# Designing a minibinder against a DUF6438 protein

The target is a DUF6438 domain-containing protein from *Oceanobacillus halotolerans*, or possibly one domain of it. Its site consists mostly of strands and loops, mixing hydrophobic side chains with many acidic ones.

Target sequence: MFIELFISRTPCYGECPVYDVVVNNKGDVQWQGHEFVYHVGEAEWKVSKNKINDIERLLEAFDYRSFTYPEPDMFATDLPSCITKVVFDDGFVKEVNHDLGDDQSFYNNGKDSLHNLEKFENKLEQILGLQKVIKNG

Starting binder, 74 residues: VFPYYRSPEQLMRQFMRFARRLARRNGIEIDDEFRREAERVISRAIREYAHLSYLERKREIKKAVEEFIRRYAQ

In silico complex, binder last:
């Protein structure tokens, strides 16, 4: 069971959304929009218990606790990262720093764990209602 | 609140991963000595370039790591 979940998108060379988000297992969401987002600055809202249960199912289905970041050949400093961090109720803390340059440069043969990581990150944003603060509407 | 992506701890983890990647590519053994030296180089670069924008800071840290690997491989 998670206690607290963090998701962030970092700057790129261009107009990438930049933000930090924290959600706890009570559904309290704290947003900080930095650049290239509809809502620049702070915002807070609450997501339902059903949404928190969706996050728990997502963490389990993706197997976040055991996810091992693959070792791609390239590192591009001009592309953004998506960073997630989860604090679990047993004291285990895990962070996954997804360098999005890795996704574009290195696909494993039928192994799409970076692709699945991207789907996981996008689904987190959807559950948390981030579309409204990232994009207008 | 301070943006998380600027944290020294986050940058250290990111560039240690990069350093290990380069070491493997150059046939360098990743032992405790390598890790200590890489951490020293990256830690110094993180502090030295703290005044730059996030992207420029990453570029300078990347250069420092690349130089370290070249010297370490010789």
């Amino acid at each position: 069971m998670f206690i607290e979940l963090f998701i962030s998108r970092t700057p790129c060379y261009g107009e990438c959304p930049v933000y930090d988000v924290v959600v706890n297992n009570k559904g309290d969401v704290q947003w900080q929009g930095h650049e290239f987002v509809y809502h620049v600055g702070e915002a807070e809202w609450k997501v339902s218990k059903n949404k928190i249960n969706d996050i728990e199912r997502l963490l389990e289905a993706f197997d976040y606790r055991s996810f091992t970041y693959p070792e791609p050949d390239m590192f591009a400093t001009d592309l953004p990262s998506c960073i997630t961090k989860v604090v679990f109720d047993d004291g285990f803390v895990k962070e996954v720093n997804h360098d999005l340059g890795d996704d574009q440069s290195f696909y494993n043969n039928g192994k799409d764990s970076l692709h699945n990581l991207e789907k996981f990150e996008n689904k987190l944003e959807q559950i948390l209602g981030l579309q409204k603060v990232i994009k207008n509407g | 609140v301070f943006p998380y992506y600027r944290s020294p701890e986050q940058l250290m983890r990111q560039f240690m991963r990069f350093a290990r990647r380069l070491a493997r590519r150059n046939g360098i053994e990743i032992d405790d000595e390598f890790r200590r030296e890489a951490e020293r180089v990256i830690s110094r670069a993180i502090r030295e370039y703290a005044h730059l924008s996030y992207l420029e800071r990453k570029r300078e840290i990347k250069k420092a790591v690349e130089e370290f690997i070249r010297r370490y491989a010789q």

All structures and outcomes here are computational predictions, and none comes from an experiment. Each trial makes substitutions in the reference, the best binder so far.

## Trial 1: R24D, R59M

R24D in helix 1 and R59M in helix 3 alter a starting binder that has no reliable placement on the target. The pair is computed to be unfavorable. Placement stays uncertain, so contacts offer no explanation.

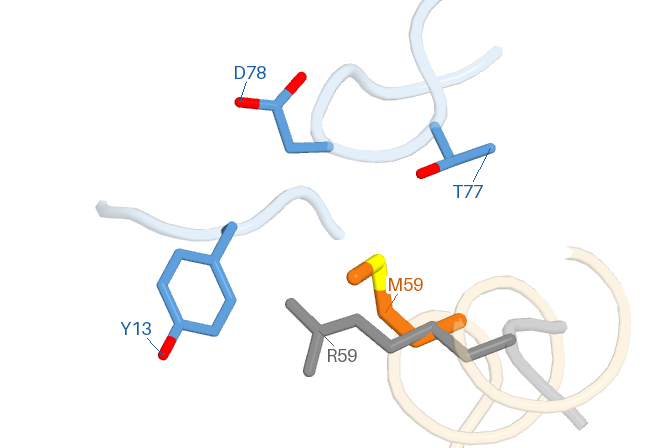
R59M near target Tyr13, Thr77 and Asp78, with the old side chain gray, the new orange and target residues blue. In every panel, a dashed line is a polar contact in that particular model; the discussion ignores those that don't recur across predictions.

## Trial 2: Y4L, K58T, R59Y

Y4L changes the N-terminal loop, while K58T and R59Y change helix 3. None of the old residues has known partners. The result is computed to be unfavorable, again without a dependable pose to interpret.

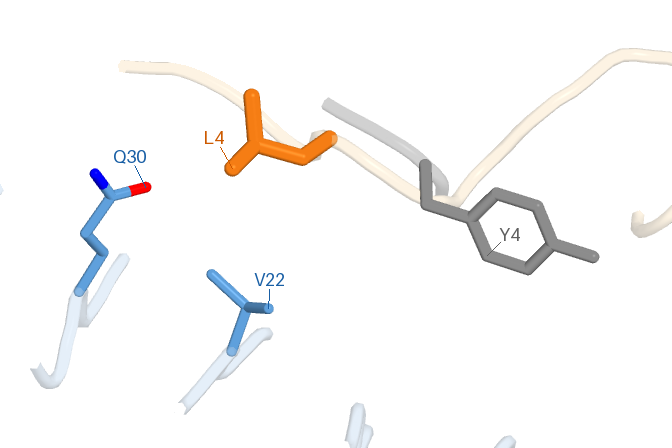
Y4L near target Val22 and Gln30, with the old binder overlaid on the new pose.

## Trial 3: Y4V, Y54T, R59Q

Y4V, Y54T and R59Q remove two rings and a charge from the same unplaced loop and helix. The prediction is unfavorable, and contacts remain unresolved.

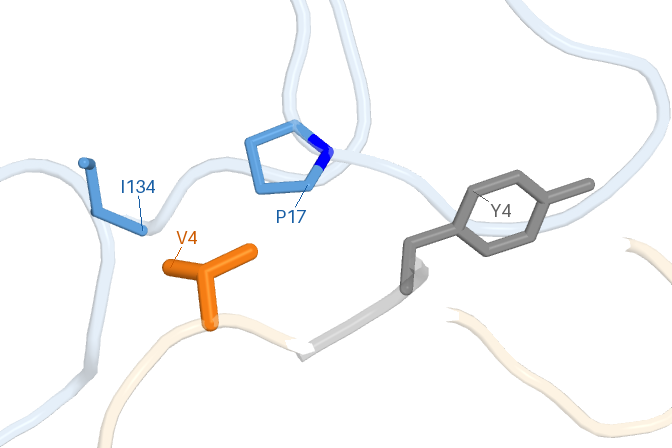
Y4V near target Pro17 and Ile134, with the old binder overlaid on the new pose.

## Trial 4: Q10F

Q10F replaces a polar helix 1 residue, whose contacts are undefined, with an aromatic one. The modelled interface improves greatly, and this becomes the reference. The binder now has a definite pose, with Phe10 against target Ile83 and Asn97. The ring probably anchors it by covering hydrophobic strand surface.

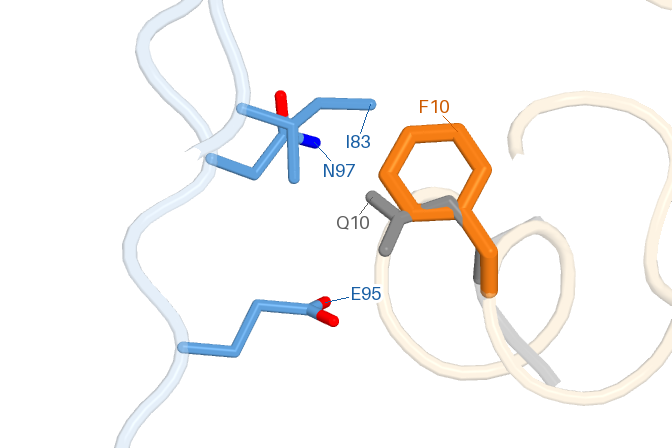
Q10F with target Ile83, Glu95 and Asn97.

## Trial 5: F18I, L55H

F18I alters a helix 1 residue resting on target Phe75, and L55H a helix 3 residue against target Cys12 and Tyr13. The modelled interface deteriorates. Both keep their partners, and His55 adds target Pro11 and a hydrogen bond to the Cys12 backbone. Losing an aromatic pairing or burying a polar ring may outweigh these gains.

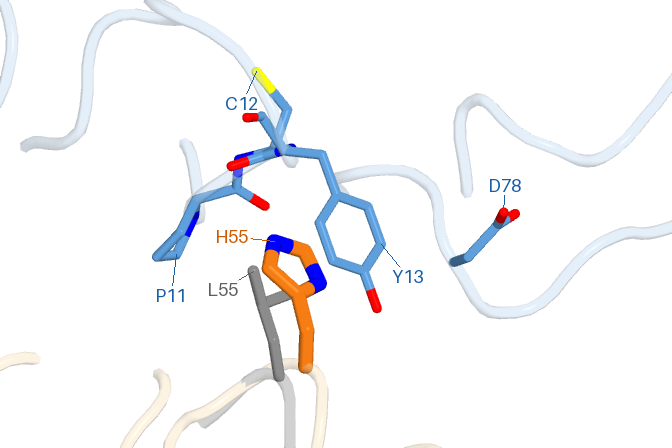
L55H with target Pro11, Cys12 and Tyr13.

## Trial 6: K58L

K58L removes a helix 3 charge that only grazes target Leu79. It is computed to be unfavorable. Leu58 brushes target Thr77, and binder Lys62 leaves target Phe75. A positive charge may better suit this acidic loop.

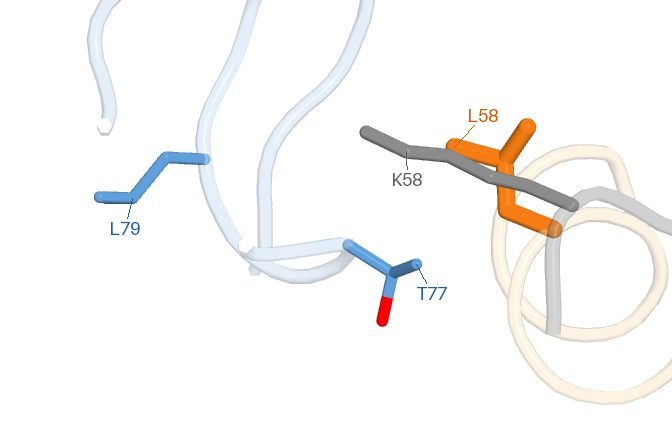
K58L with target Thr77 and Leu79.

## Trial 7: Y4D, F18I

Y4D replaces a tyrosine that lies against target Phe6, Ile83 and Glu95, hydrogen-bonding to Glu95 and, through its backbone, to Asp20. F18I replaces the ring on target Phe75. The modelled interface deteriorates sharply. Asp4 holds no lasting contact, Ile18 only skims target Thr77, and binder Pro3 and Tyr5 lose packing as Phe2 moves in. Either missing ring could be responsible.

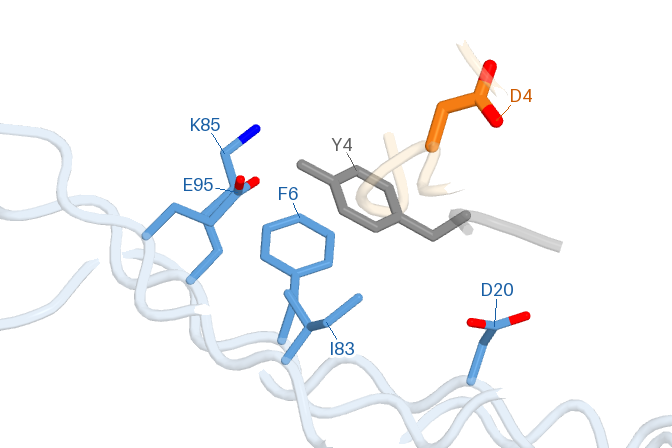
Y4D with target Phe6, Asp20, Ile83 and Glu95.

## Trial 8: F10L, R17K, R21S

These substitutions all fall in helix 1. Phe10 covers target Ile83 and Asn97, Arg17 meets target Tyr69 and the Asn97 backbone, and Arg21 touches target Pro72 and pairs with Asp102. The combination is computed to be strongly unfavorable. Leu10 keeps only Ile83, and Ser21 scarcely reaches the target. Lys17 forms salt bridges with target Asp99 and Asp102, apparently too little compensation.

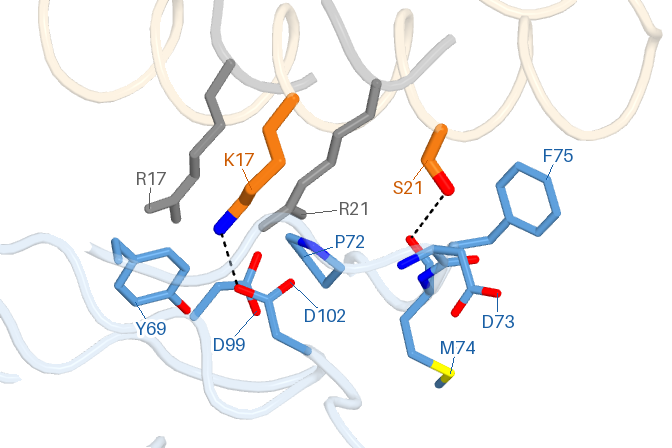
R17K and R21S with target Tyr69, Pro72, Asp99 and Asp102.

## Trial 9: R24H

R24H replaces a helix 1 arginine salt-bridged to target Glu71. The modelled interface is essentially unchanged, and the reference stays. His24 hardly reaches Glu71 and binder Arg21 loses its salt bridge, but new hydrogen bonds from binder Gln14 and Arg21 may compensate.

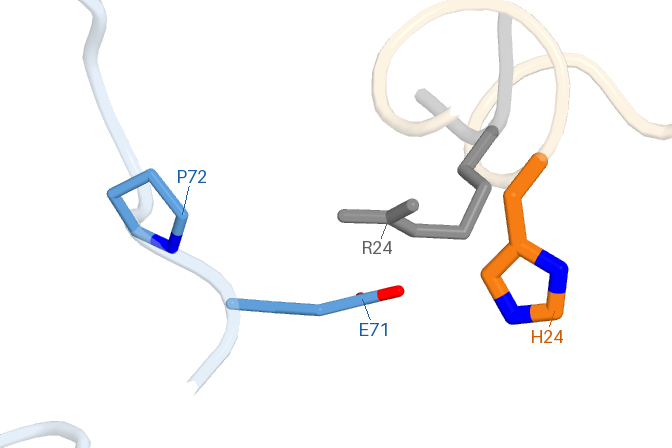
R24H with target Glu71 and Pro72.

## Trial 10: R24Y, R25D, K58E

Arg24 pairs with target Glu71, Arg25 hydrogen-bonds to the backbone of target Asp73, and Lys58 grazes target Leu79. With R24Y, R25D and K58E, the modelled interface deteriorates severely. No reliable pose survives, plausibly because removing three positive charges and adding two negative ones repels the acidic site.

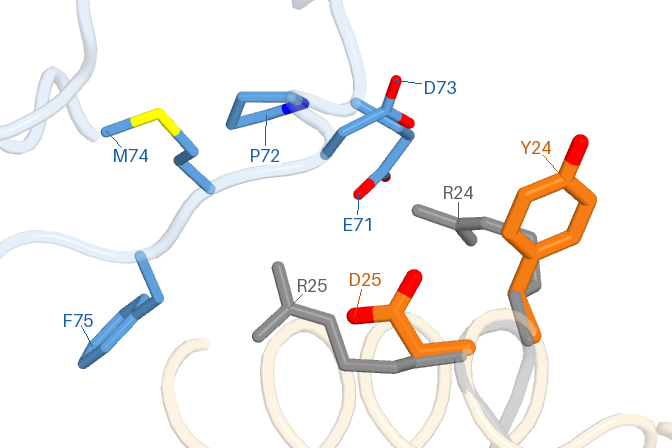
R24Y and R25D near target Glu71 and Asp73, with the variant overlaid on the earlier pose.

## Trial 11: L55F, K62R

In helix 3, L55F enlarges the residue on target Cys12 and Tyr13, while K62R changes one lying on target Phe75 and Thr77. The pair is computed to be favorable and is carried forward. Phe55 additionally reaches target Pro11, Arg62 hydrogen-bonds to Thr77, and binder Phe10 trades target Asn97 for Thr10 and Ser81. Broader packing, the new bond or both may contribute.

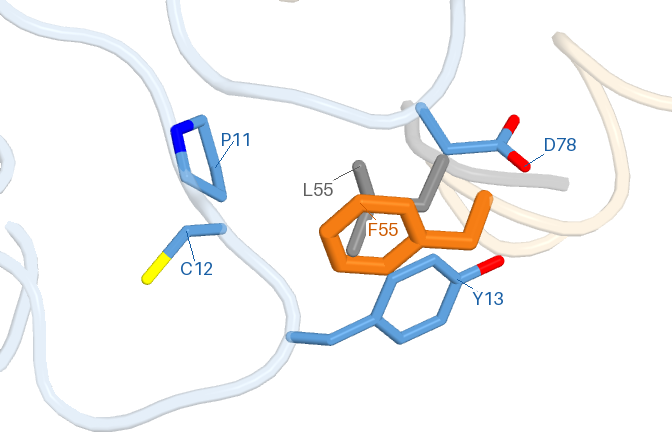
L55F with target Pro11, Cys12 and Tyr13.

## Trial 12: P3L

P3L replaces the loop proline resting on target His34. The prediction is strongly unfavorable. Leu3 still meets His34, but binder Tyr4 loses its backbone hydrogen bond to target Asp20. Proline's rigidity probably helps hold this loop in register.

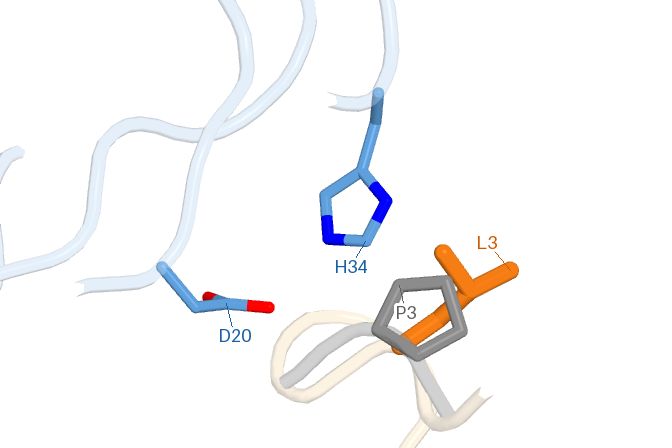
P3L with target Asp20 and His34.

## Trial 13: R13K

R13K conserves the charge of a helix 1 residue salt-bridged to target Glu95. The modelled interface improves, giving a new reference. Lys13 keeps the same packing and bridge, while binder Val1 loosens from target Gln32, so the contacts leave the gain unexplained.

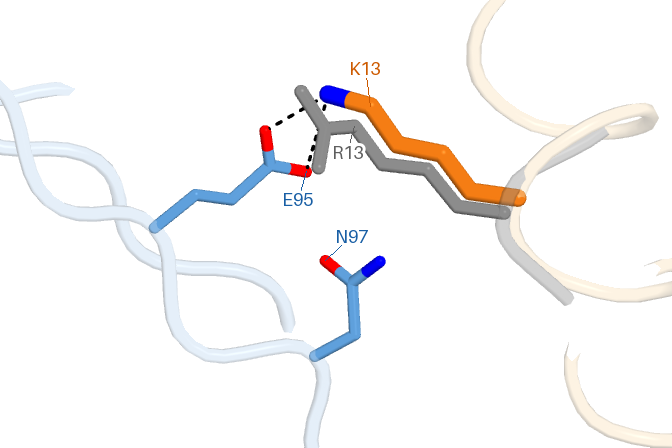
R13K with target Glu95 and Asn97.

## Trial 14: R21S, F55K

R21S shortens an arginine that bridges target Glu71 and Asp102 and lies on Pro72 and Phe75. F55K replaces the ring covering target Pro11, Cys12 and Tyr13. Together they are computed to be highly unfavorable. Ser21 only hydrogen-bonds to the backbone of target Asp73, and Lys55 retains just Tyr13. Lost salt bridges and reduced hydrophobic packing may both matter.

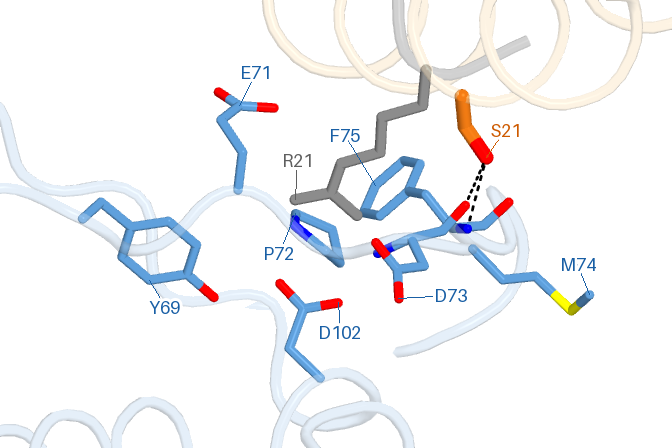
R21S with target Glu71, Asp73 and Asp102.

## Trial 15: V1I, K13Q

V1I enlarges a terminal residue lightly touching target Gln32, His34 and Glu42, while K13Q neutralizes the partner of target Glu95. The modelled interface deteriorates. Ile1 settles against Gln32, but Gln13 offers a hydrogen bond in place of a salt bridge, a plausible source of the loss.

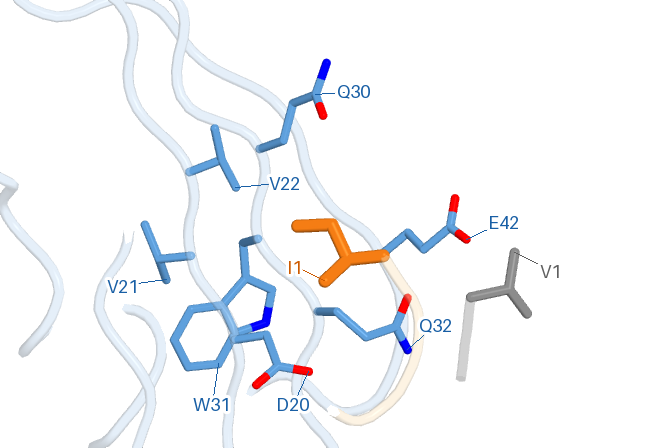
V1I with target Gln32 and Glu42.

## Trial 16: F55Q

F55Q substitutes an amide for the ring on target Pro11, Cys12 and Tyr13. It is computed to be unfavorable. Gln55 finds no stable partner, suggesting that this loop prefers a nonpolar cover.

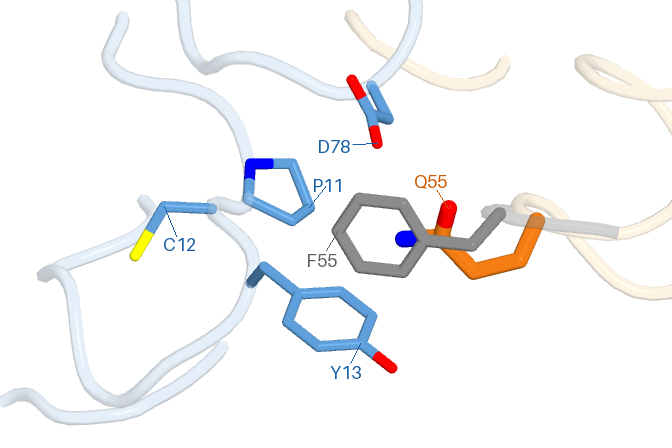
F55Q with target Pro11, Cys12 and Tyr13.

## Trial 17: P3D

P3D exchanges the proline on target His34 for an acid. The modelled interface deteriorates. Asp3 hydrogen-bonds to His34 and, through its backbone, to target Asp20, but brings the two negative charges close. Repulsion and lost rigidity probably outweigh the new bonds.

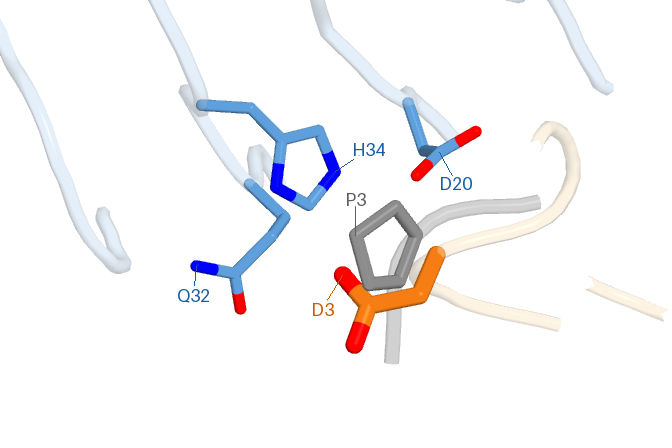
P3D with target Asp20, Gln32 and His34.

## Trial 18: V1S, Q14K, D31S

V1S changes the loosely touching terminus, Q14K a helix 1 residue hydrogen-bonded to target Ser81, and D31S a loop residue without lasting target contact. The set is computed to be favorable and joins the reference. Lys14 lies against target Thr77 and forms a salt bridge with Asp99, while neither serine gains contacts. The bridge could explain the gain, though no substitution is tested alone.

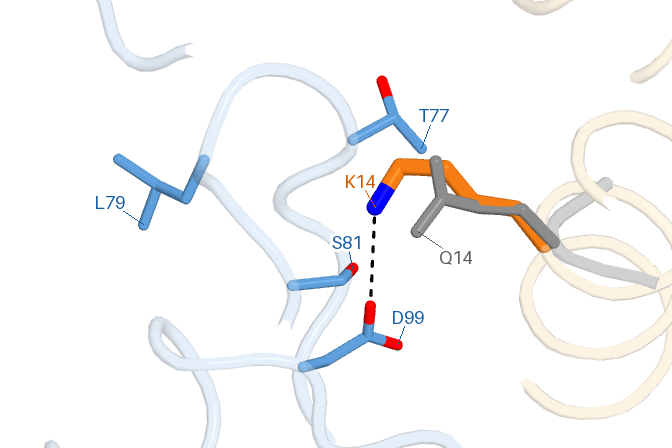
Q14K with target Thr77, Ser81 and Asp99.

## Trial 19: R17A

R17A truncates an arginine that lies against target Tyr69 and Asn97, pairs with Glu71 and hydrogen-bonds to the Asn97 backbone. The modelled interface deteriorates greatly. Ala17 keeps none of these contacts, presumably lacking both reach and charge.

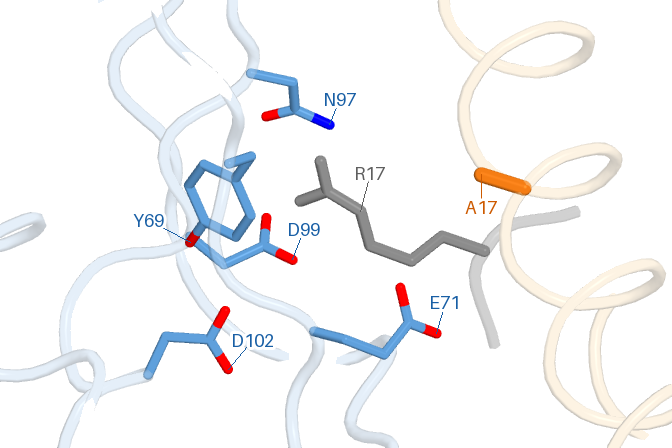
R17A with target Tyr69, Glu71 and Asn97.

## What the target wants

The best design carries V1S, Q10F, R13K, Q14K, D31S, L55F and K62R. Its interface is confidently modelled and predicted to be far better than the start.

Final sequence: SFPYYRSPEFLMKKFMRFARRLARRNGIEISDEFRREAERVISRAIREYAHLSYFERKREIRKAVEEFIRRYAQ

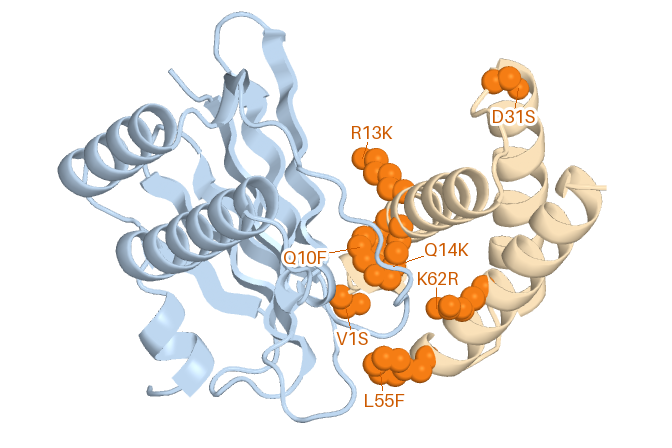
The final complex, with the target pale blue, the binder pale orange and substituted side chains as orange spheres.

The predictions favor aromatic side chains on the target's hydrophobic patches: binder Tyr4 and Phe10 around target Ile83, binder Phe18 on target Phe75, and binder Phe55 on target Pro11 through Tyr13. Single substitutions support positions 10 and 55, whereas the evidence for 4 and 18 comes from combinations.

They also favor long, positive side chains along helix 1. Binder Lys13 meets target Glu95, Lys14 meets Asp99, Arg17 meets Glu71, and Arg21 meets Glu71 and Asp102. Binder Lys58 and Arg62 hydrogen-bond to the target loop around Thr77, and binder Pro3 appears to steady the N-terminal loop.

The predictions disfavor replacing that proline, shrinking the aromatic anchors or making them polar, truncating Arg17 or Arg21, and adding acids beside the target's own. Extra hydrogen bonds alone do not ensure a better modelled interface.